How does a nanobody grip a surface where long, flexible, positively charged side chains mingle with aromatic and sulfur-containing ones? That is the problem posed by the strands and loops of this site on an Arm DNA-binding domain-containing protein from Bacteroidales. Covering greasy groups pays, but any charge or backbone group stripped of water needs a new partner.

Target sequence: MSTTVNVVCYKSKVLKNNESPLMIRVCKDWKMKYQSLGISILPKYWDFKANKPTSKCPNKEYTERLIAEKVKVYTDKVIGFKSQEKNLQQLL

Starting nanobody: DVQLQESGGGLVQAGGSLRLSCAASGSTDGIFDMGWWRQAPGKEREFVARIDFNDFQLLADSVKGRFTISIDSAENTLALQMNRLKPEDTAVYYCFADDGNEYWGQGTQVTVSS

The two are predicted to dock like this:
């Protein structure tokens, strides 16, 4: 079973600025782990079906680029561990 | 720390239903997801189902279509509705919670008689 990586908005957690944190959810088989992206968004600007900002999100394109950058940093780490599959299992 | 208390196990005839519950107490604000694993005699612990607080779910293939997992975020209570039970579902069922650390309940016995 392949590893899947998704960006999710954790709306049940509300930060001081009323935003919710964006996190990477990594699934392999039945293991599921979460890593903060270090950024947040108002839940009303997050499309929970598509896991991306809504069309009404202020600075949507900038926000999407920032998310992609943070995900790339994380997935580069995962790609390095893919060449050593045992290490990827330890992460999960 | 997080404490987990399972309930709802017991003896049931094949084809019957049971509903397991797991209540989380203590420092629960950081929990990302909760779920169930089970262990039959002489076998390794096996994954059953998990659900996160955004309602994303994973279920083992052996229980899909028969078991339903749900969470009451207001009560921090996890439930597993088990329908069309088979003798193969006989096991100790363990609740788990994950906040970056894994927490486990003491287990509840489910016995399905033929």
């Amino acid at each position: 079973m392949s590893t899947t990586v998704n960006v999710v908005c954790y709306k049940s957690k509300v930060l001081k600025n009323n935003e919710s944190p964006l996190m990477i959810r990594v699934c392999k088989d039945w293991k599921m782990k979460y890593q903060s992206l270090g950024i947040s968004i108002l839940p009303k600007y997050w499309d929970f079906k598509a896991n991306k900002p809504t069309s009404k999100c202020p600075n949507k394109e900038y926000t999407e680029r920032l998310i992609a950058e943070k995900v790339k940093v994380y997935t580069d780490k995962v790609i390095g561990f893919k060449s050593q599959e045992k290490n990827l299992q330890q992460l999960l | 720390d997080v404490q987990l208390q399972e309930s709802g196990g017991g003896l049931v005839q094949a084809g019957g239903s049971l509903r397991l519950s797991c209540a989380a107490s203590g420092s629960t604000d950081g929990i990302f997801d909760m779920g169930w694993w089970r262990q039959a005699p002489g076998k390794e612990r096996e994954f059953v189902a998990r659900i996160d607080f955004n309602d994303f779910q994973l279920l083992a293939d052996s229980v899909k279509g028969r078991f339903t997992i749900s969470i009451d975020s207001a009560e921090n209570t996890l439930a597993l509705q088990m329908n069309r039970l088979k003798p193969e579902d006989t096991a100790v069922y363990y609740c788990f919670a994950d906040d970056g650390n894994e927490y486990w309940g003491q287990g509840t016995q489910v016995t399905v008689s033929s």

All structures and binding outcomes here come from computation, and none from experiment. Residues are numbered sequentially along each chain, without an antibody scheme, and mutations are always in the nanobody. The starting design, which the model cannot place reliably on the target, is the current lead until a candidate beats it.

What happens with G30Y+F56K+D98Q, one mutation in each CDR?

Result: The calculation disfavors this candidate. It adds an aromatic ring to CDR1, trades one for a positive charge in CDR2 and removes an acid from CDR3. With no dependable binding position before or after, contacts cannot explain the decline.

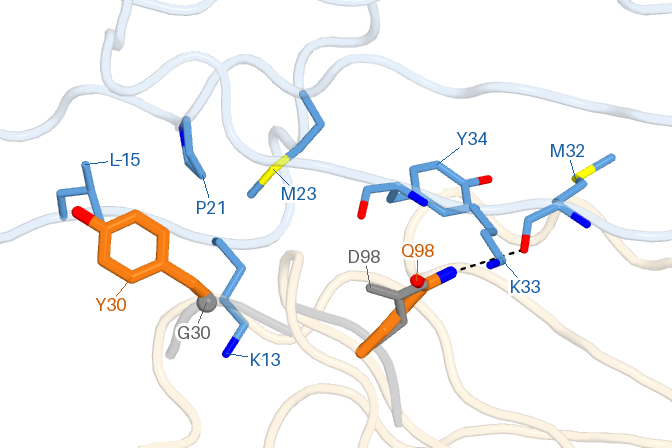
D98Q and G30Y near target K13, M32 and Y34, with the old binder overlaid on the new pose; old side chains are gray, new ones orange and target residues blue. These views use one predicted model apiece and draw its polar contacts as dashes; the discussion ignores those that don't recur across predictions.

How does G30Q+F32W in CDR1, plus R50W in CDR2, fare?

Result: It is less likely to bind, by the model. Two bulky indole rings arrive and a flexible glycine goes, but the placement stays uncertain and no single mutation can be blamed.

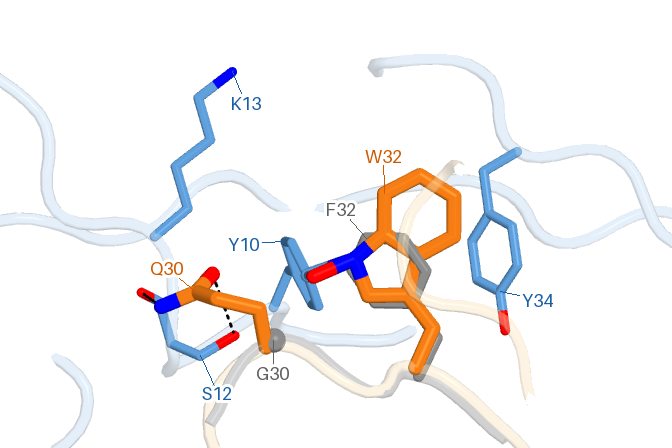
F32W and G30Q near target Y10, K13 and Y34, with the old binder overlaid.

What about F56P alone, in CDR2?

Result: It scores below the current lead. Proline removes an aromatic surface and restricts the backbone. Either could matter, though there is no trustworthy complex to inspect.

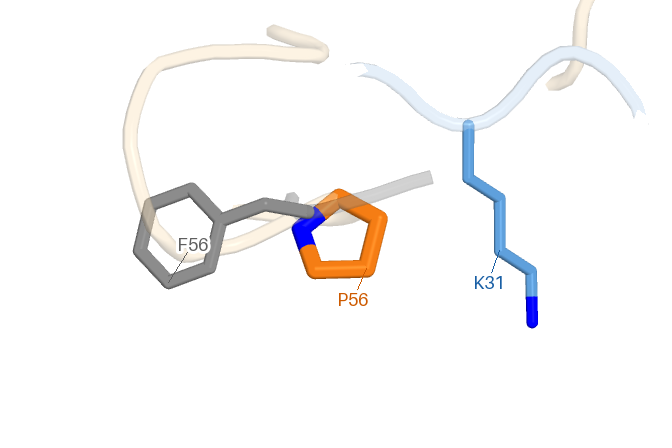
F56P near target K31, with the old binder overlaid.

And D52W, in the same loop?

Result: The calculation disfavors it. Exchanging a small acid for the largest aromatic side chain leaves the binding position unresolved, so the cause is unknown.

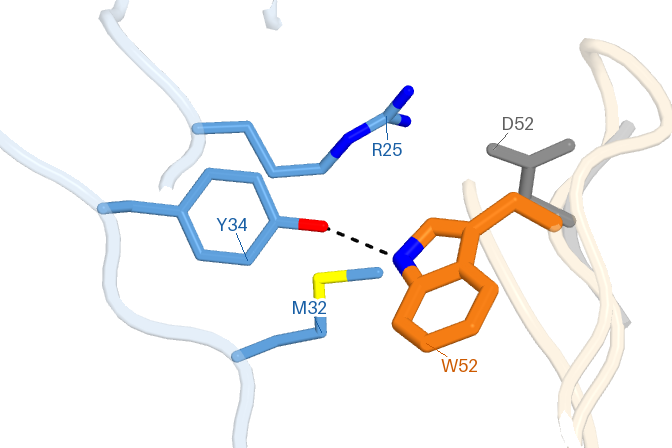
D52W near target R25, M32 and Y34, with the old binder overlaid.

What does D29E in CDR1 do alongside R50N+N54H in CDR2?

Result: This combination also scores below the current lead. It lengthens an acid, removes a positive charge and introduces an imidazole, again without reliable contacts to interpret.

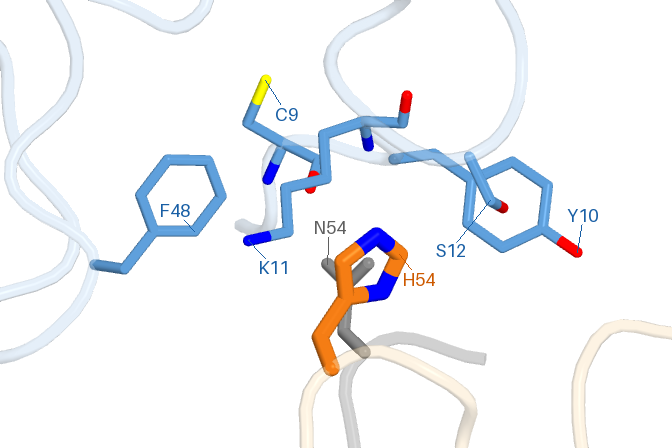
N54H near target Y10, K11 and S12.

How does the model respond to F53Y in CDR2?

Result: The candidate is about level with the current lead, which stays. The added hydroxyl does not settle where the nanobody sits.

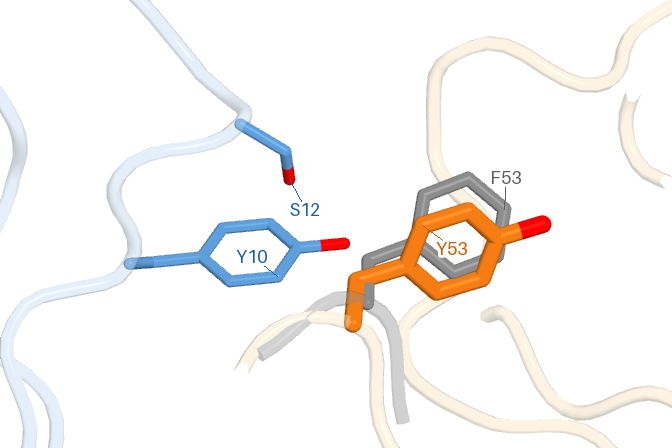
F53Y near target Y10 and S12.

What follows from G30D in CDR1 with N54D+L58I in CDR2?

Result: The calculation strongly favors this candidate, and it becomes the current lead. A defined interface now appears. D54 rests against target Y10 and K11, hydrogen bonding to the backbone of K11 and S12 and to the serine itself. I58 meets target M32, while D30 only grazes target K13.

A short carboxylate is well suited to accepting hydrogen bonds from a loop, and extra negative charge should complement this lysine-rich surface. D54 is thus a plausible contributor, but the three mutations are not tested separately.

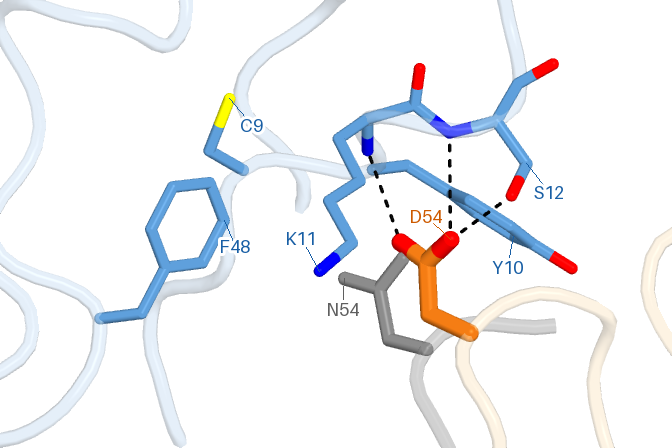
N54D near target Y10, K11 and S12.

Next, what of I31M+D33N in CDR1 with F53W in CDR2?

Result: It is far less likely to bind, by the model. In the current lead, I31 makes a backbone hydrogen bond to target K13, D33 lies against target M32, and F53 rests on target Y10 with backbone bonds to Y10 and S12. The candidate has no dependable placement. A larger ring might disturb that loop contact, but the culprit is not isolated.

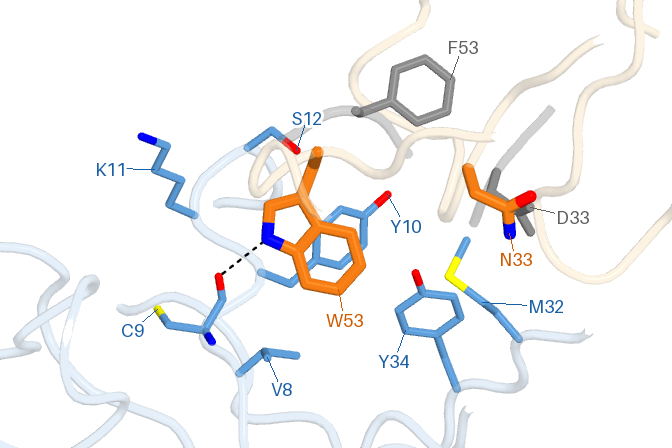
F53W and D33N near target Y10, S12, M32 and Y34.

What does F32D do in CDR1?

Result: It scores above the current lead and takes its place. F32 touches target M23 and Y34 and makes a backbone hydrogen bond to target Y10. D32 gives up M23 but keeps the other two contacts. The ring is evidently dispensable, and an acid may better suit the positive surroundings, although no new salt bridge appears in this candidate.

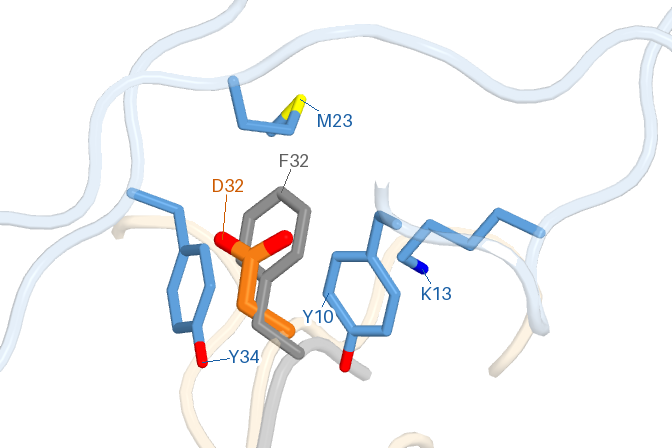
F32D near target Y10, K13, M23 and Y34.

How about R50L in CDR2?

Result: The calculation strongly disfavors it. R50 hydrogen bonds to the backbone of target W30 and lies along target M32, whereas with leucine the binding position becomes uncertain. Leucine is shorter, branched and unable to make that bond, so it may lack the reach or shape needed here.

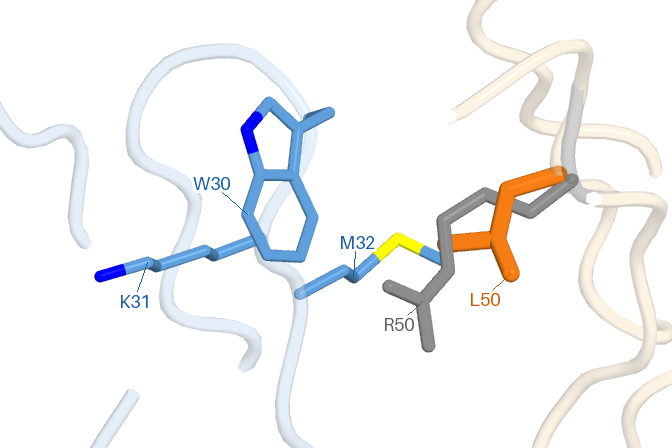
R50L near target W30, K31 and M32, overlaid on the earlier design's pose.

What comes of D29V+I31Y in CDR1 with F56Y in CDR2?

Result: This candidate scores far below the current lead. Positions 29 and 31 both lose their backbone hydrogen bonds to target K13, and Y31 bonds to target Y10 instead. Y56 keeps the contacts of F56 with target R25, C27 and M32.

Elsewhere, F53 loses its backbone bonds to target Y10 and S12. New contacts, including a salt bridge from D52 to target R25, apparently do not make up for the disrupted loop bonding.

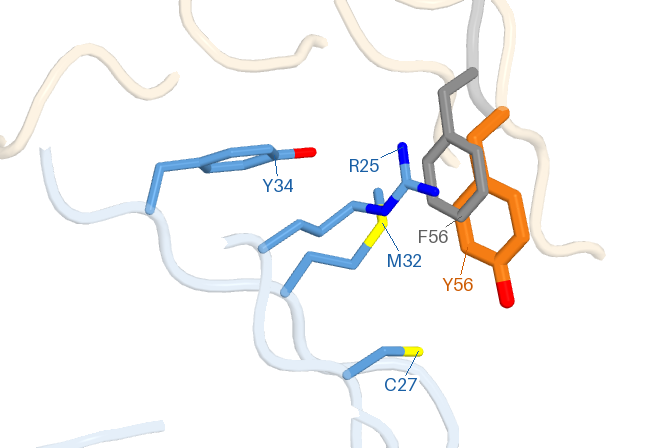
F56Y near target R25, C27 and M32.

And D33N in CDR1 with R50N+D52E in CDR2?

Result: The model makes it much less likely to bind. In the current lead, D33 and R50 both touch target M32, while D52 sits against target Y10 and Y34 and hydrogen bonds to the latter. No reliable complex survives the mutations. N50 may be too short or E52 too long, but their effects cannot be separated.

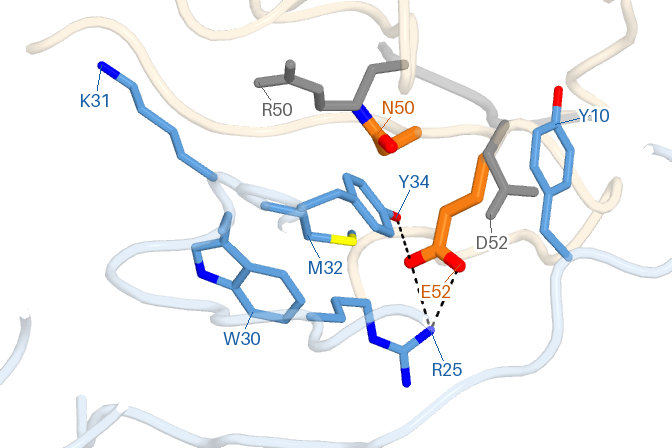
D52E and R50N near target Y10, W30, M32 and Y34.

What if D33N is paired with R50M?

Result: The pair is favored by the calculation and becomes the current lead. Where D33 simply touches target M32, N33 also hydrogen bonds to its backbone and contacts target Y34. An amide can donate a hydrogen bond, which a carboxylate cannot. M50 gives up the arginine's hydrogen bond but lies across target W30, K31 and M32.

Framework W37 and CDR3 F96 now reach target K31, and D32 forms a salt bridge with target K13. The D29 bond to target K13 and the I58 contact with target M32 are lost. Methionine, unbranched like arginine but uncharged, may fit where leucine does not. However, N33 arrives with it, so neither earns sole credit.

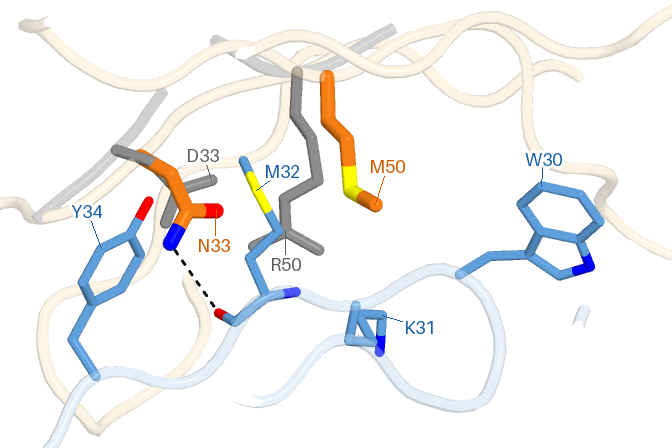
R50M and D33N near target W30, K31, M32 and Y34.

How does D29M+D54T+F96V, spanning all three CDRs, compare?

Result: It falls far below the current lead in the calculation. T54 abandons the hydrogen bonds of D54 to target K11 and S12, touching target V8 and bonding to R25 instead. The smaller V96 loses target K31, and position 29 remains peripheral. I31 and D32 also lose their polar links to the target, suggesting that the grip on its Y10 to K13 loop has slipped.

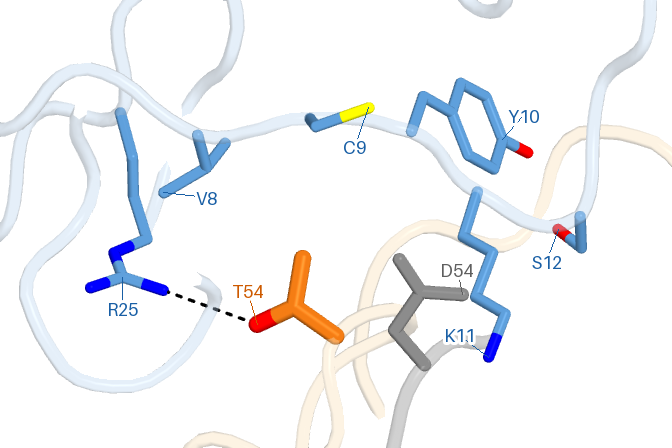
D54T near target V8, K11, S12 and R25.

What does F56Y do by itself?

Result: The model sees little difference, and the current lead stays. The ring still lies on target R25 and M32, though no longer on C27. This tolerance suggests that the earlier D29V+I31Y+F56Y setback owes more to its CDR1 mutations.

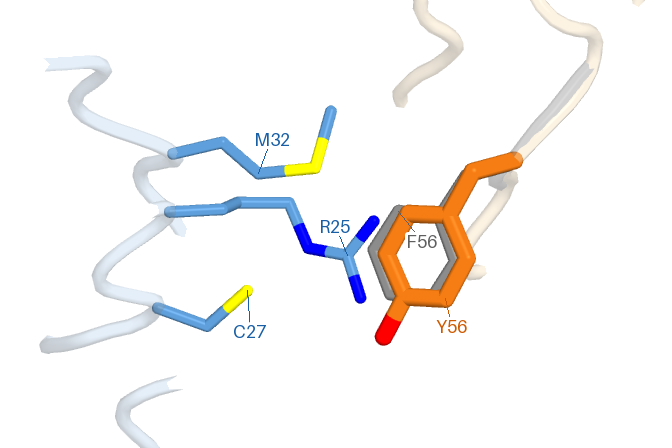
F56Y near target R25, C27 and M32.

What about I51Q in CDR2?

Result: It is disfavored by the calculation. I51 only brushes target M32, and Q51 makes no consistent contact. So small a difference explains little; the isoleucine may instead support the nanobody's own fold.

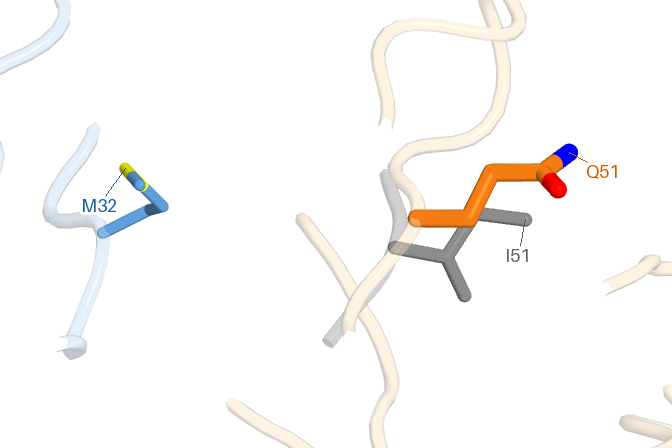
I51Q near target M32.

What happens with D32L+N33A in CDR1 and M50R in CDR2?

Result: The candidate scores far below the current lead. L32 touches target Y10 and Y34 but loses the backbone bond to Y10 and the salt bridge to K13. A33 loses the bond to target M32 and scarcely reaches Y34. R50 regains its bond to the target W30 backbone but leaves K31. The nanobody also shifts, so the decline probably reflects a wider rearrangement.

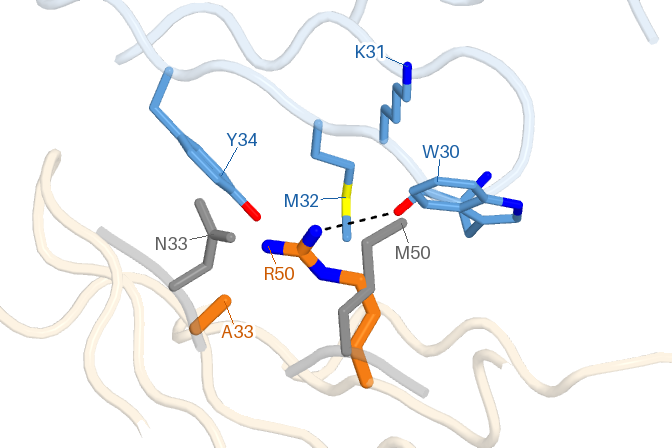
M50R and N33A near target W30, K31, M32 and Y34.

The best design overall carries G30D+F32D+D33N+R50M+N54D+L58I. It scores far above the start and has a confidently predicted interface.

Final nanobody: DVQLQESGGGLVQAGGSLRLSCAASGSTDDIDNMGWWRQAPGKEREFVAMIDFDDFQILADSVKGRFTISIDSAENTLALQMNRLKPEDTAVYYCFADDGNEYWGQGTQVTVSS

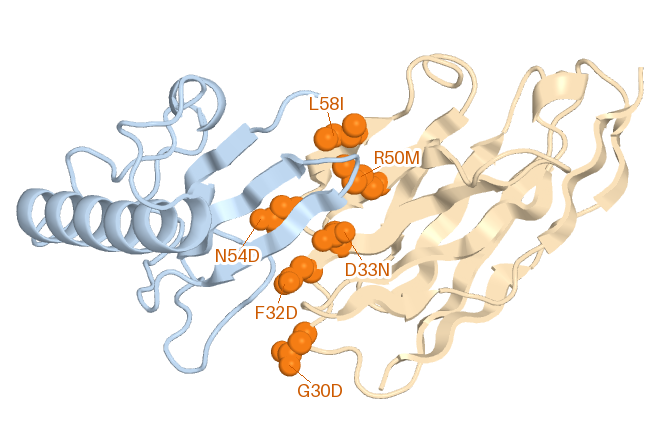
The whole final complex, with the target pale blue, the binder pale orange and side chains that differ from the start as orange spheres.

What, then, does this target want from a binder?

At the target's Y10 to K13 loop, the predictions favor short acids at nanobody positions 32 and 54, supported by backbone hydrogen bonds from I31 and F53. Beside them, D52 bonds to target Y34 and the amide of N33 to the target M32 backbone.

Around target W30, K31 and M32, they favor a flexible methionine at 50, paired with N33 and flanked by W37, F47, I58 and F96. Position 56 accepts phenylalanine or tyrosine against target R25 and M32. In CDR3, D98 forms a salt bridge with target K33, and E102 with both K31 and K33.

The predictions argue against leucine at 50 alongside D33, glutamine at 51 and, in the starting design, tryptophan at 52 or proline at 56. Above all, they disfavor combinations that trade away the hydrogen bonds to the target's Y10 to K13 loop, even when a new salt bridge appears elsewhere.